The target is a DUF695 domain-containing protein.

Target sequence: MTTTPEADIHFTATGEEDGKTLLFRSLRKIPEGSNPADYPYLVTIFWPYVAVDDGGMPDADTNEDQIEFEEAISHLDSKGTGHLMLVVTGNGSKEWNWYVADVNSWMEQLNTALSERAEFPIEIENCQQPDWSLYHDFISGVEGINQPIS

Starting minibinder sequence: MKTKKEKRWEERFKKAVFLQETGEYEMTPKEAFDFEQYLAEKYRKDGPKTTKEERLEYFRKLFEKYKKEKQ

Nothing here is measured: all structures and binding effects are computed predictions.

Problem: Binder E36 forms salt bridges with target R25 and K94 and a hydrogen bond with T89, while binder L56 grazes target T14. What do E36->A and L56->F do?

Solution: The predicted effect is negative, so the starting design remains the incumbent, the best so far. Neither new residue holds a contact and the binder shifts, plausibly because alanine cannot pair with the target's positive charges.

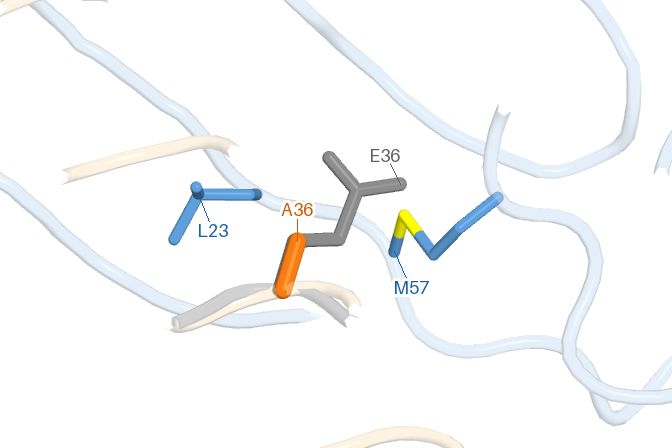
E36->A near target L23 and M57, with the old binder overlaid on the new pose, the old side chain gray, the new orange and target residues blue. The close-ups each come from a single predicted structure, whose polar contacts are dashed; the discussion ignores those that don't recur across predictions.

Problem: Binder loop residue L19 pairs backbones with target T12 and rests against T12, A13 and T14. Binder T22 brushes target I149. What follows from L19->I and T22->E?

Solution: A strongly positive predicted effect makes this variant the incumbent. I19 keeps the same contacts, and E22 meets target N146. Beta-branched isoleucine may favor the extended backbone that pairs with a strand, though either mutation could be responsible.

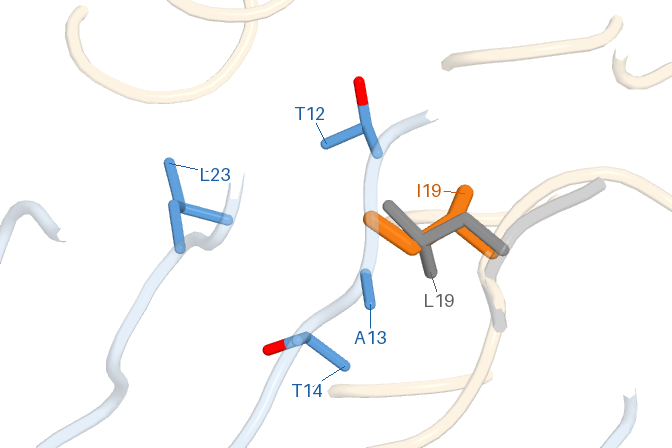
L19->I beside target T12, A13, T14 and L23.

Problem: Binder A16 sits against target F24 and V142 and bonds to E143's backbone. Binder E41 has no stable contact. How do A16->S and E41->M fare?

Solution: Their predicted effect is negative. S16 adds a hydrogen bond to target G141's backbone, but its hydroxyl may suit these greasy neighbors poorly. M41 stays unengaged.

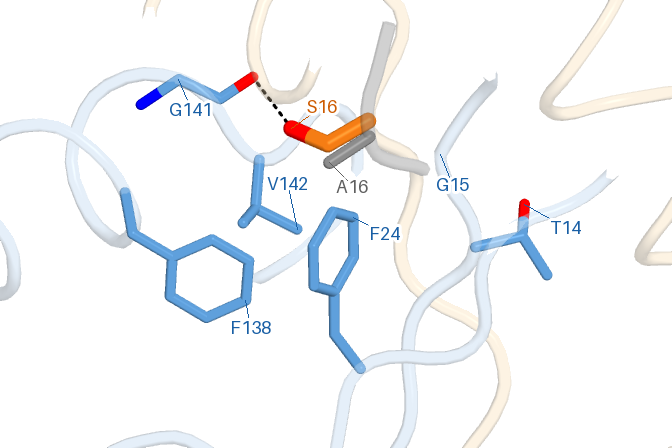
A16->S among target F24, F138, G141 and V142.

Problem: Binder Q20 lies against target F11 and T12, bonding to the latter's backbone. Binder T28 skims target D8 and H10. What about Q20->N with T28->Y?

Solution: The predicted effect is strongly negative. N20 keeps those contacts, while Y28 reaches target D77 and L84. The contacts do not explain the loss.

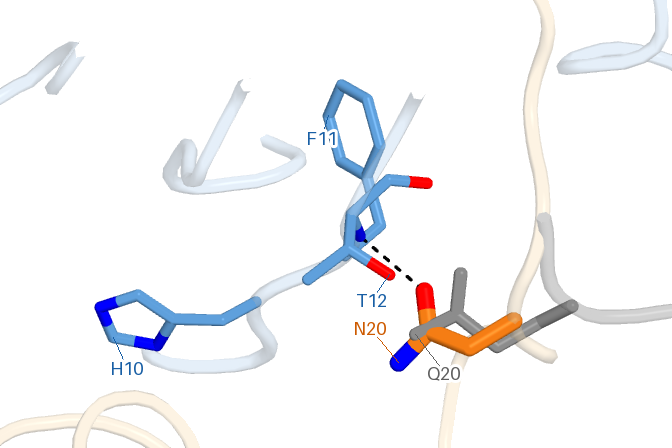
Q20->N beside target H10, F11 and T12.

Problem: Binder V17 pairs backbones with target T14 and touches E143. In the second helix, A32 meets target H10 and R25. What happens with V17->Y and A32->R?

Solution: This pair has a strongly negative predicted effect. Y17 retains its contacts, but R32 puts a positive charge beside target R25, and the binder moves. Repulsion and crowding are likely causes.

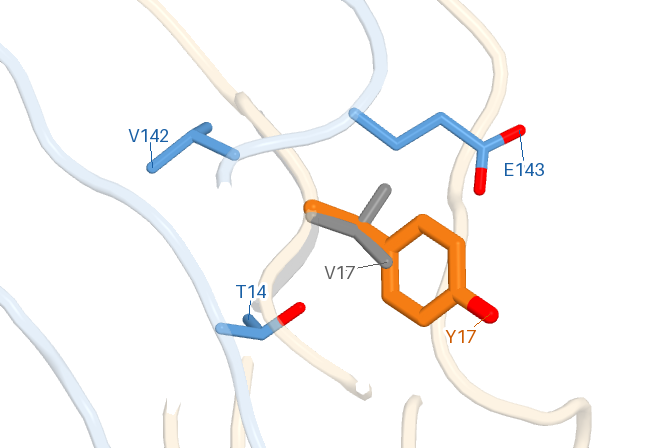
V17->Y with target T14, V142 and E143.

Problem: Binder Y43 hydrogen-bonds to target T21 and leans on G55 and M57, while binder R44 touches target D59. How do Y43->R and R44->K compare?

Solution: The predicted effect is large and negative. Both positions disengage and the pose changes. Flexible arginine probably cannot replace the flat ring and its hydroxyl, though K44 may contribute.

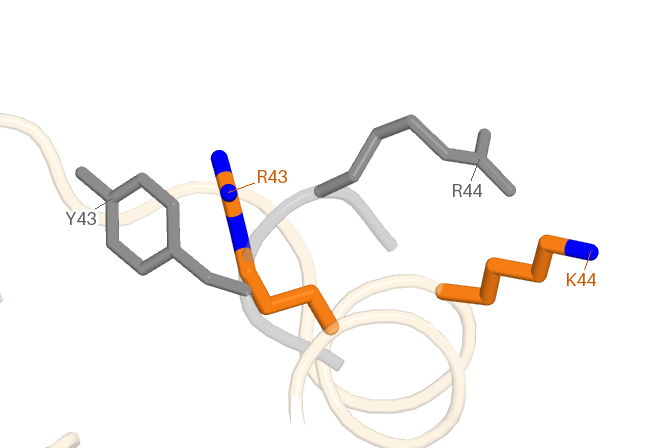
Y43->R and R44->K, with the old binder overlaid on the new pose.

Problem: Binder I19 runs along target T12 to T14, and binder Q20 engages target F11 and T12. What comes of I19->L and Q20->E?

Solution: Together their predicted effect is negative. L19 preserves the contacts, but E20 holds none, perhaps because glutamate cannot donate glutamine's hydrogen bond to the target backbone.

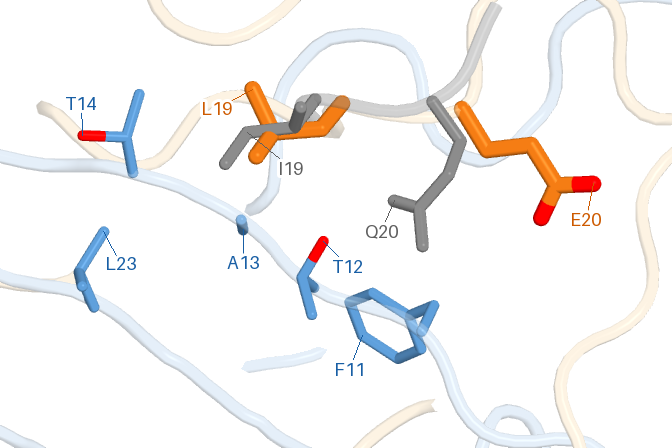
I19->L and Q20->E along target F11 to T14.

Problem: Binder F18 contacts target F11, V142, G144 and I145 and bonds to E143's backbone. Binder M27 pairs backbones with target H10. What do F18->D and M27->I bring?

Solution: They bring a negative predicted effect. D18 keeps target F11 and gains a salt bridge with R28, while binder I27 adds packing along target H10 to T12. These gains apparently cannot replace the ring's broader contact.

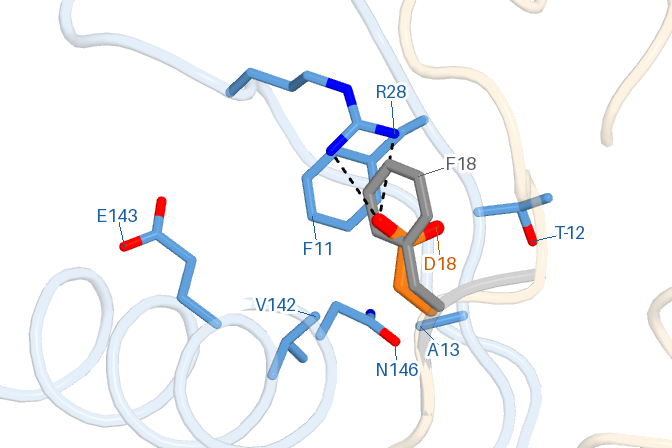
F18->D near target F11, R28, V142 and E143.

Problem: Binder I19 covers target T12 to T14, and binder Y25 just reaches target R28. What if I19->L accompanies Y25->Q?

Solution: The predicted effect is negative. L19 keeps its partners, Q25 has none, and binder E36 loses its bond to target T89. Both returns to leucine lose ground, suggesting a preference for isoleucine without isolating it.

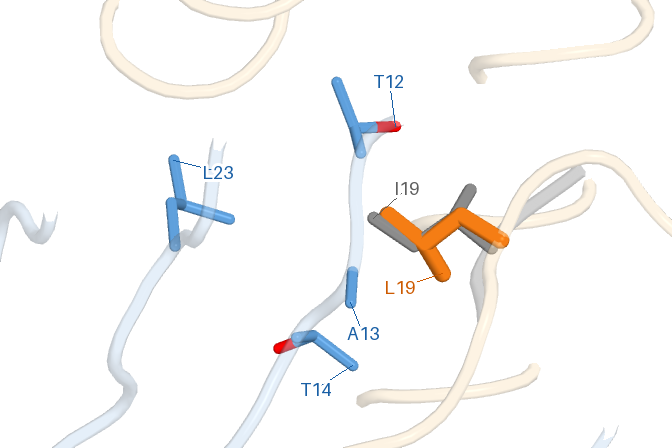
I19->L beside target T12, A13, T14 and L23.

Problem: In the first helix, binder F13 contacts target L86, L134, D137 and F138. Binder A16 adjoins target F24 and V142. Where do F13->P and A16->Y lead?

Solution: They lead to a strongly negative predicted effect. P13 touches only target E16, while Y16 extends to target F138 and G141. Proline may distort the helix, and tyrosine may be too bulky here.

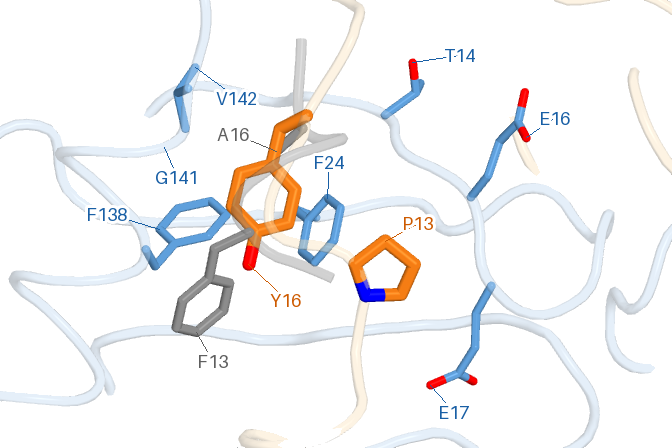
A16->Y and F13->P near target E16, F24, F138 and V142.

Problem: Binder E36 bridges target R25 and K94, and binder L39 rests on target L23. What results from E36->K and L39->R?

Solution: The predicted effect is strongly negative, and the binder can no longer be placed reliably. Lysine probably repels the former salt-bridge partners, while arginine brings charge to a hydrophobic contact.

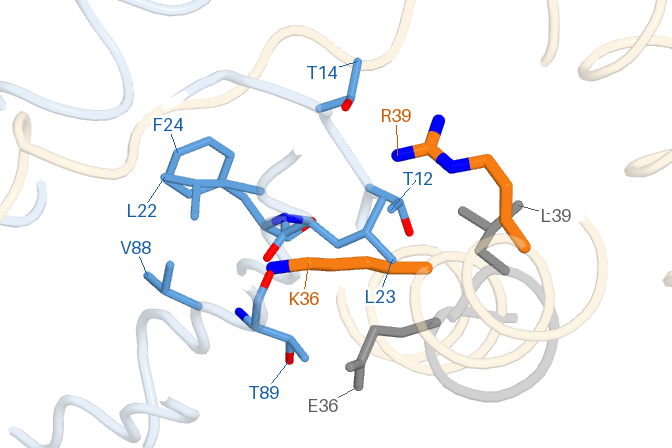
E36->K and L39->R overlaid on the earlier pose, near target L23, F24 and T89.

Problem: Binder V17 contacts target T14 and E143, and P29, early in the second helix, touches target H10. How do V17->D and P29->K perform?

Solution: Their predicted effect is positive, and both enter the incumbent. D17 keeps the backbone bond to target T14. K29 adds a backbone hydrogen bond to target H10 and a salt bridge with D77, a plausible source of the gain, though not an isolated one.

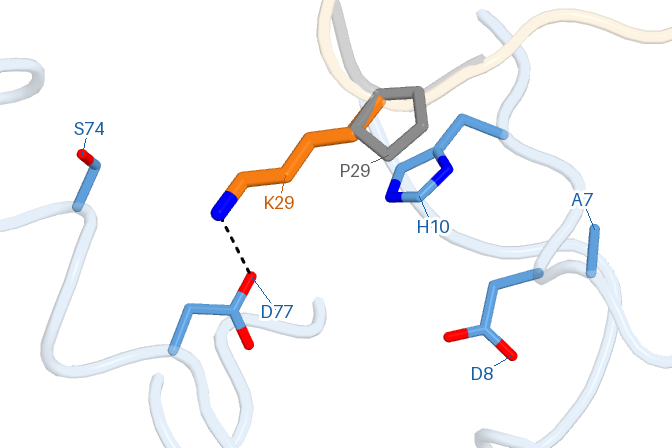
P29->K near target H10, S74 and D77.

Problem: Binder K49 meets target D54 and G55. In the third helix, F59 spans target T14, T21 and L23. What about K49->I and F59->L?

Solution: The predicted effect is negative. I49 only grazes target T21, and L59 retains just target T14. Leucine seems too small to cover the same surface.

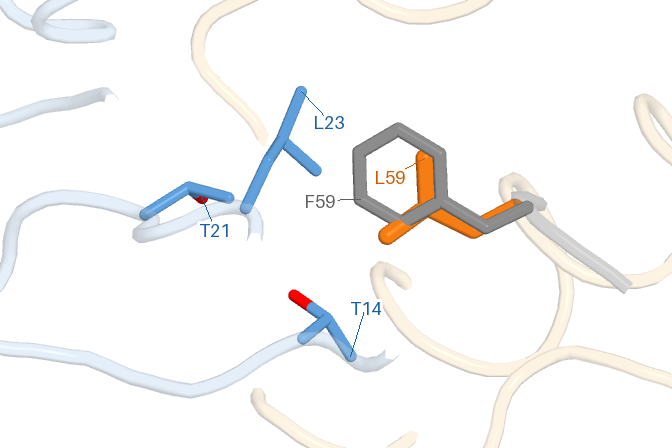
F59->L facing target T14, T21 and L23.

Problem: Binder F13 lies against target L86, L134, D137 and F138, and binder L39 against target L23. What do F13->Y and L39->E change?

Solution: This variant's predicted effect is negative. Y13 trades target D137 and F138 for F24 and V88, while binder E39 stays on target L23. Both mutations add polarity to greasy surfaces, which may be costly.

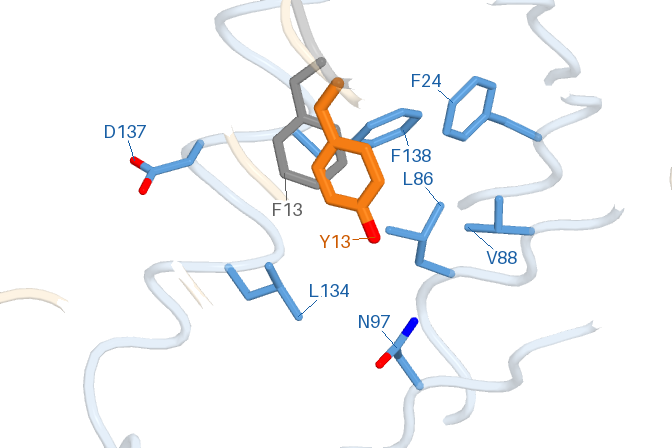
F13->Y among target F24, L86, V88, L134 and F138.

Problem: Binder R12 forms salt bridges with target E17 and E95 and touches L22. Binder D17 pairs backbones with target T14. What follows R12->H and D17->N?

Solution: A negative predicted effect follows. N17 keeps its bond. H12 contacts target E16 and E17 but forms neither salt bridge, presumably because histidine is shorter and mostly uncharged.

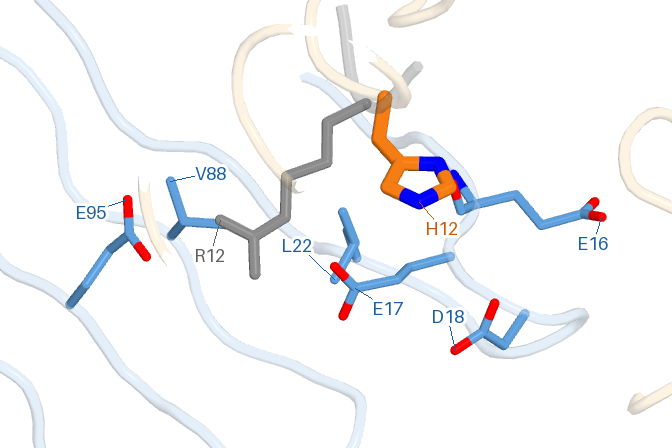
R12->H near target E16, E17, L22 and E95.

Problem: Binder R8 forms a salt bridge with target E17, and binder E22 brushes target R28. How do R8->Q and E22->D fare?

Solution: The predicted effect is roughly neutral, and the incumbent stays. D22 makes no lasting contact. Q8 hydrogen-bonds to target E17, which may be an adequate substitute.

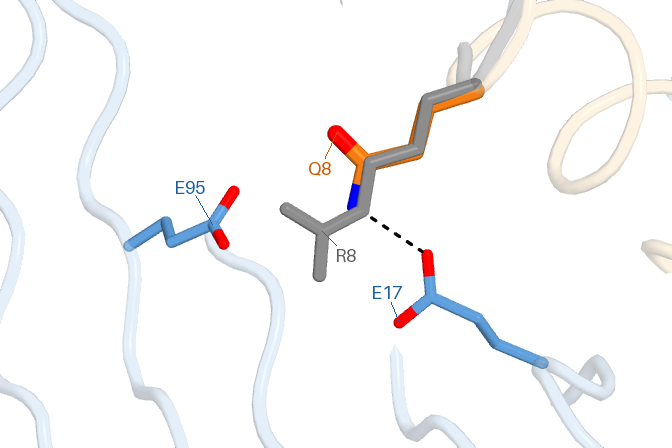
R8->Q with target E17 and E95.

Problem: Binder R8 pairs with target E17, and binder F13 covers target L86, L134, D137 and F138. What happens with R8->K and F13->A?

Solution: With a near-neutral predicted effect, the incumbent stands. K8 skims target E17 and E95, and A13 keeps only target F138. Binder K5 and W9 gain contacts with target L134 and F24, respectively, perhaps compensating for the missing ring.

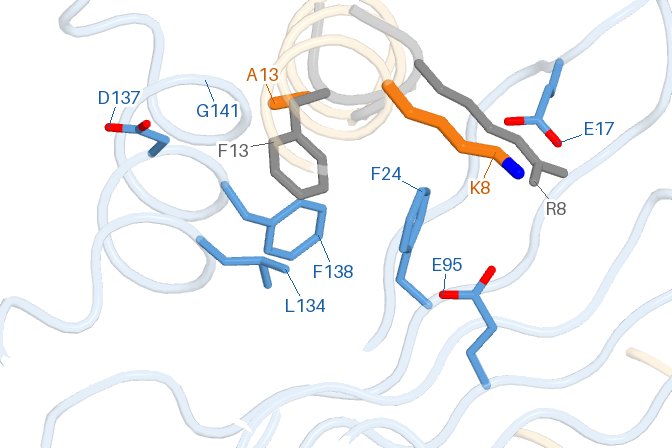
F13->A and R8->K near target E17, F24, E95, L134 and F138.

Problem: Binder K14 has no regular partner, while binder F33 lies on target helix residues I67 and E70. What do K14->F and F33->Q do?

Solution: Their predicted effect is negative. F14 finds no partner either. Q33 touches target R25 and hydrogen-bonds to E70 but leaves I67, suggesting that hydrophobic packing is worth more here.

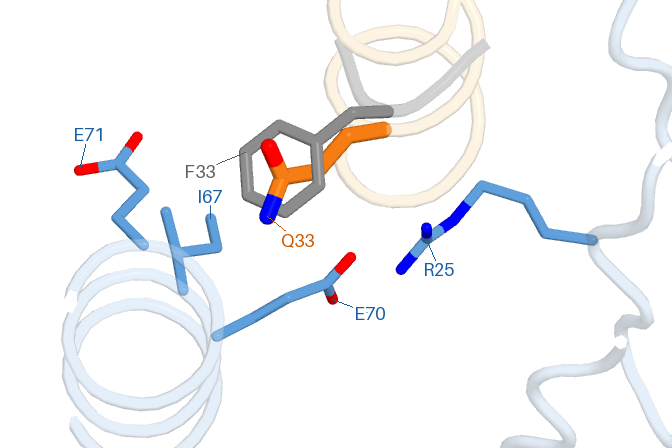
F33->Q beside target R25, I67, E70 and E71.

The best design carries V17->D, L19->I, T22->E and P29->K, with a strongly positive predicted effect relative to the start.

Final sequence: MKTKKEKRWEERFKKADFIQEEGEYEMTKKEAFDFEQYLAEKYRKDGPKTTKEERLEYFRKLFEKYKKEKQ

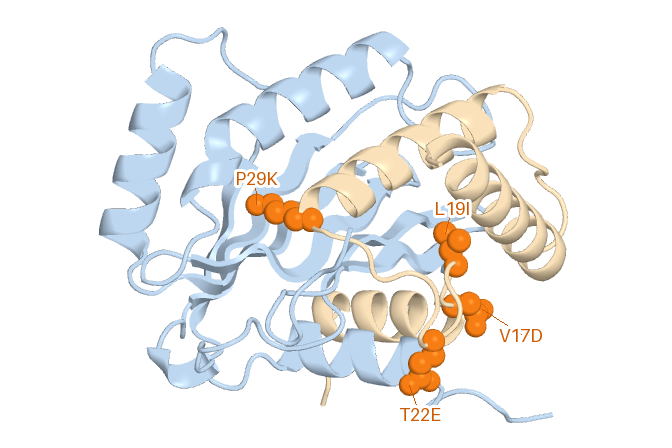
The final complex, with the target pale blue, the binder pale orange and the mutated side chains as orange spheres.

Because mutations come in pairs, preferences at single positions are inferences. The predictions favor a binder loop that pairs backbones with target H10, T12 and T14, carrying an aromatic at 18, isoleucine at 19 and glutamine at 20. They also favor matched charges: binder R12 against target E17 and E95, binder K29 against target D77, and binder E36 against target R25 and K94. Packing appears best with rings at binder positions 33, 43 and 59 and leucine at 39, whereas R8 and the ring at 13 seem replaceable.

The predictions disfavor enlarging the binder's alanines at 16 and 32, putting proline in its first helix, and placing positive charge beside target R25 or either charge against target L23.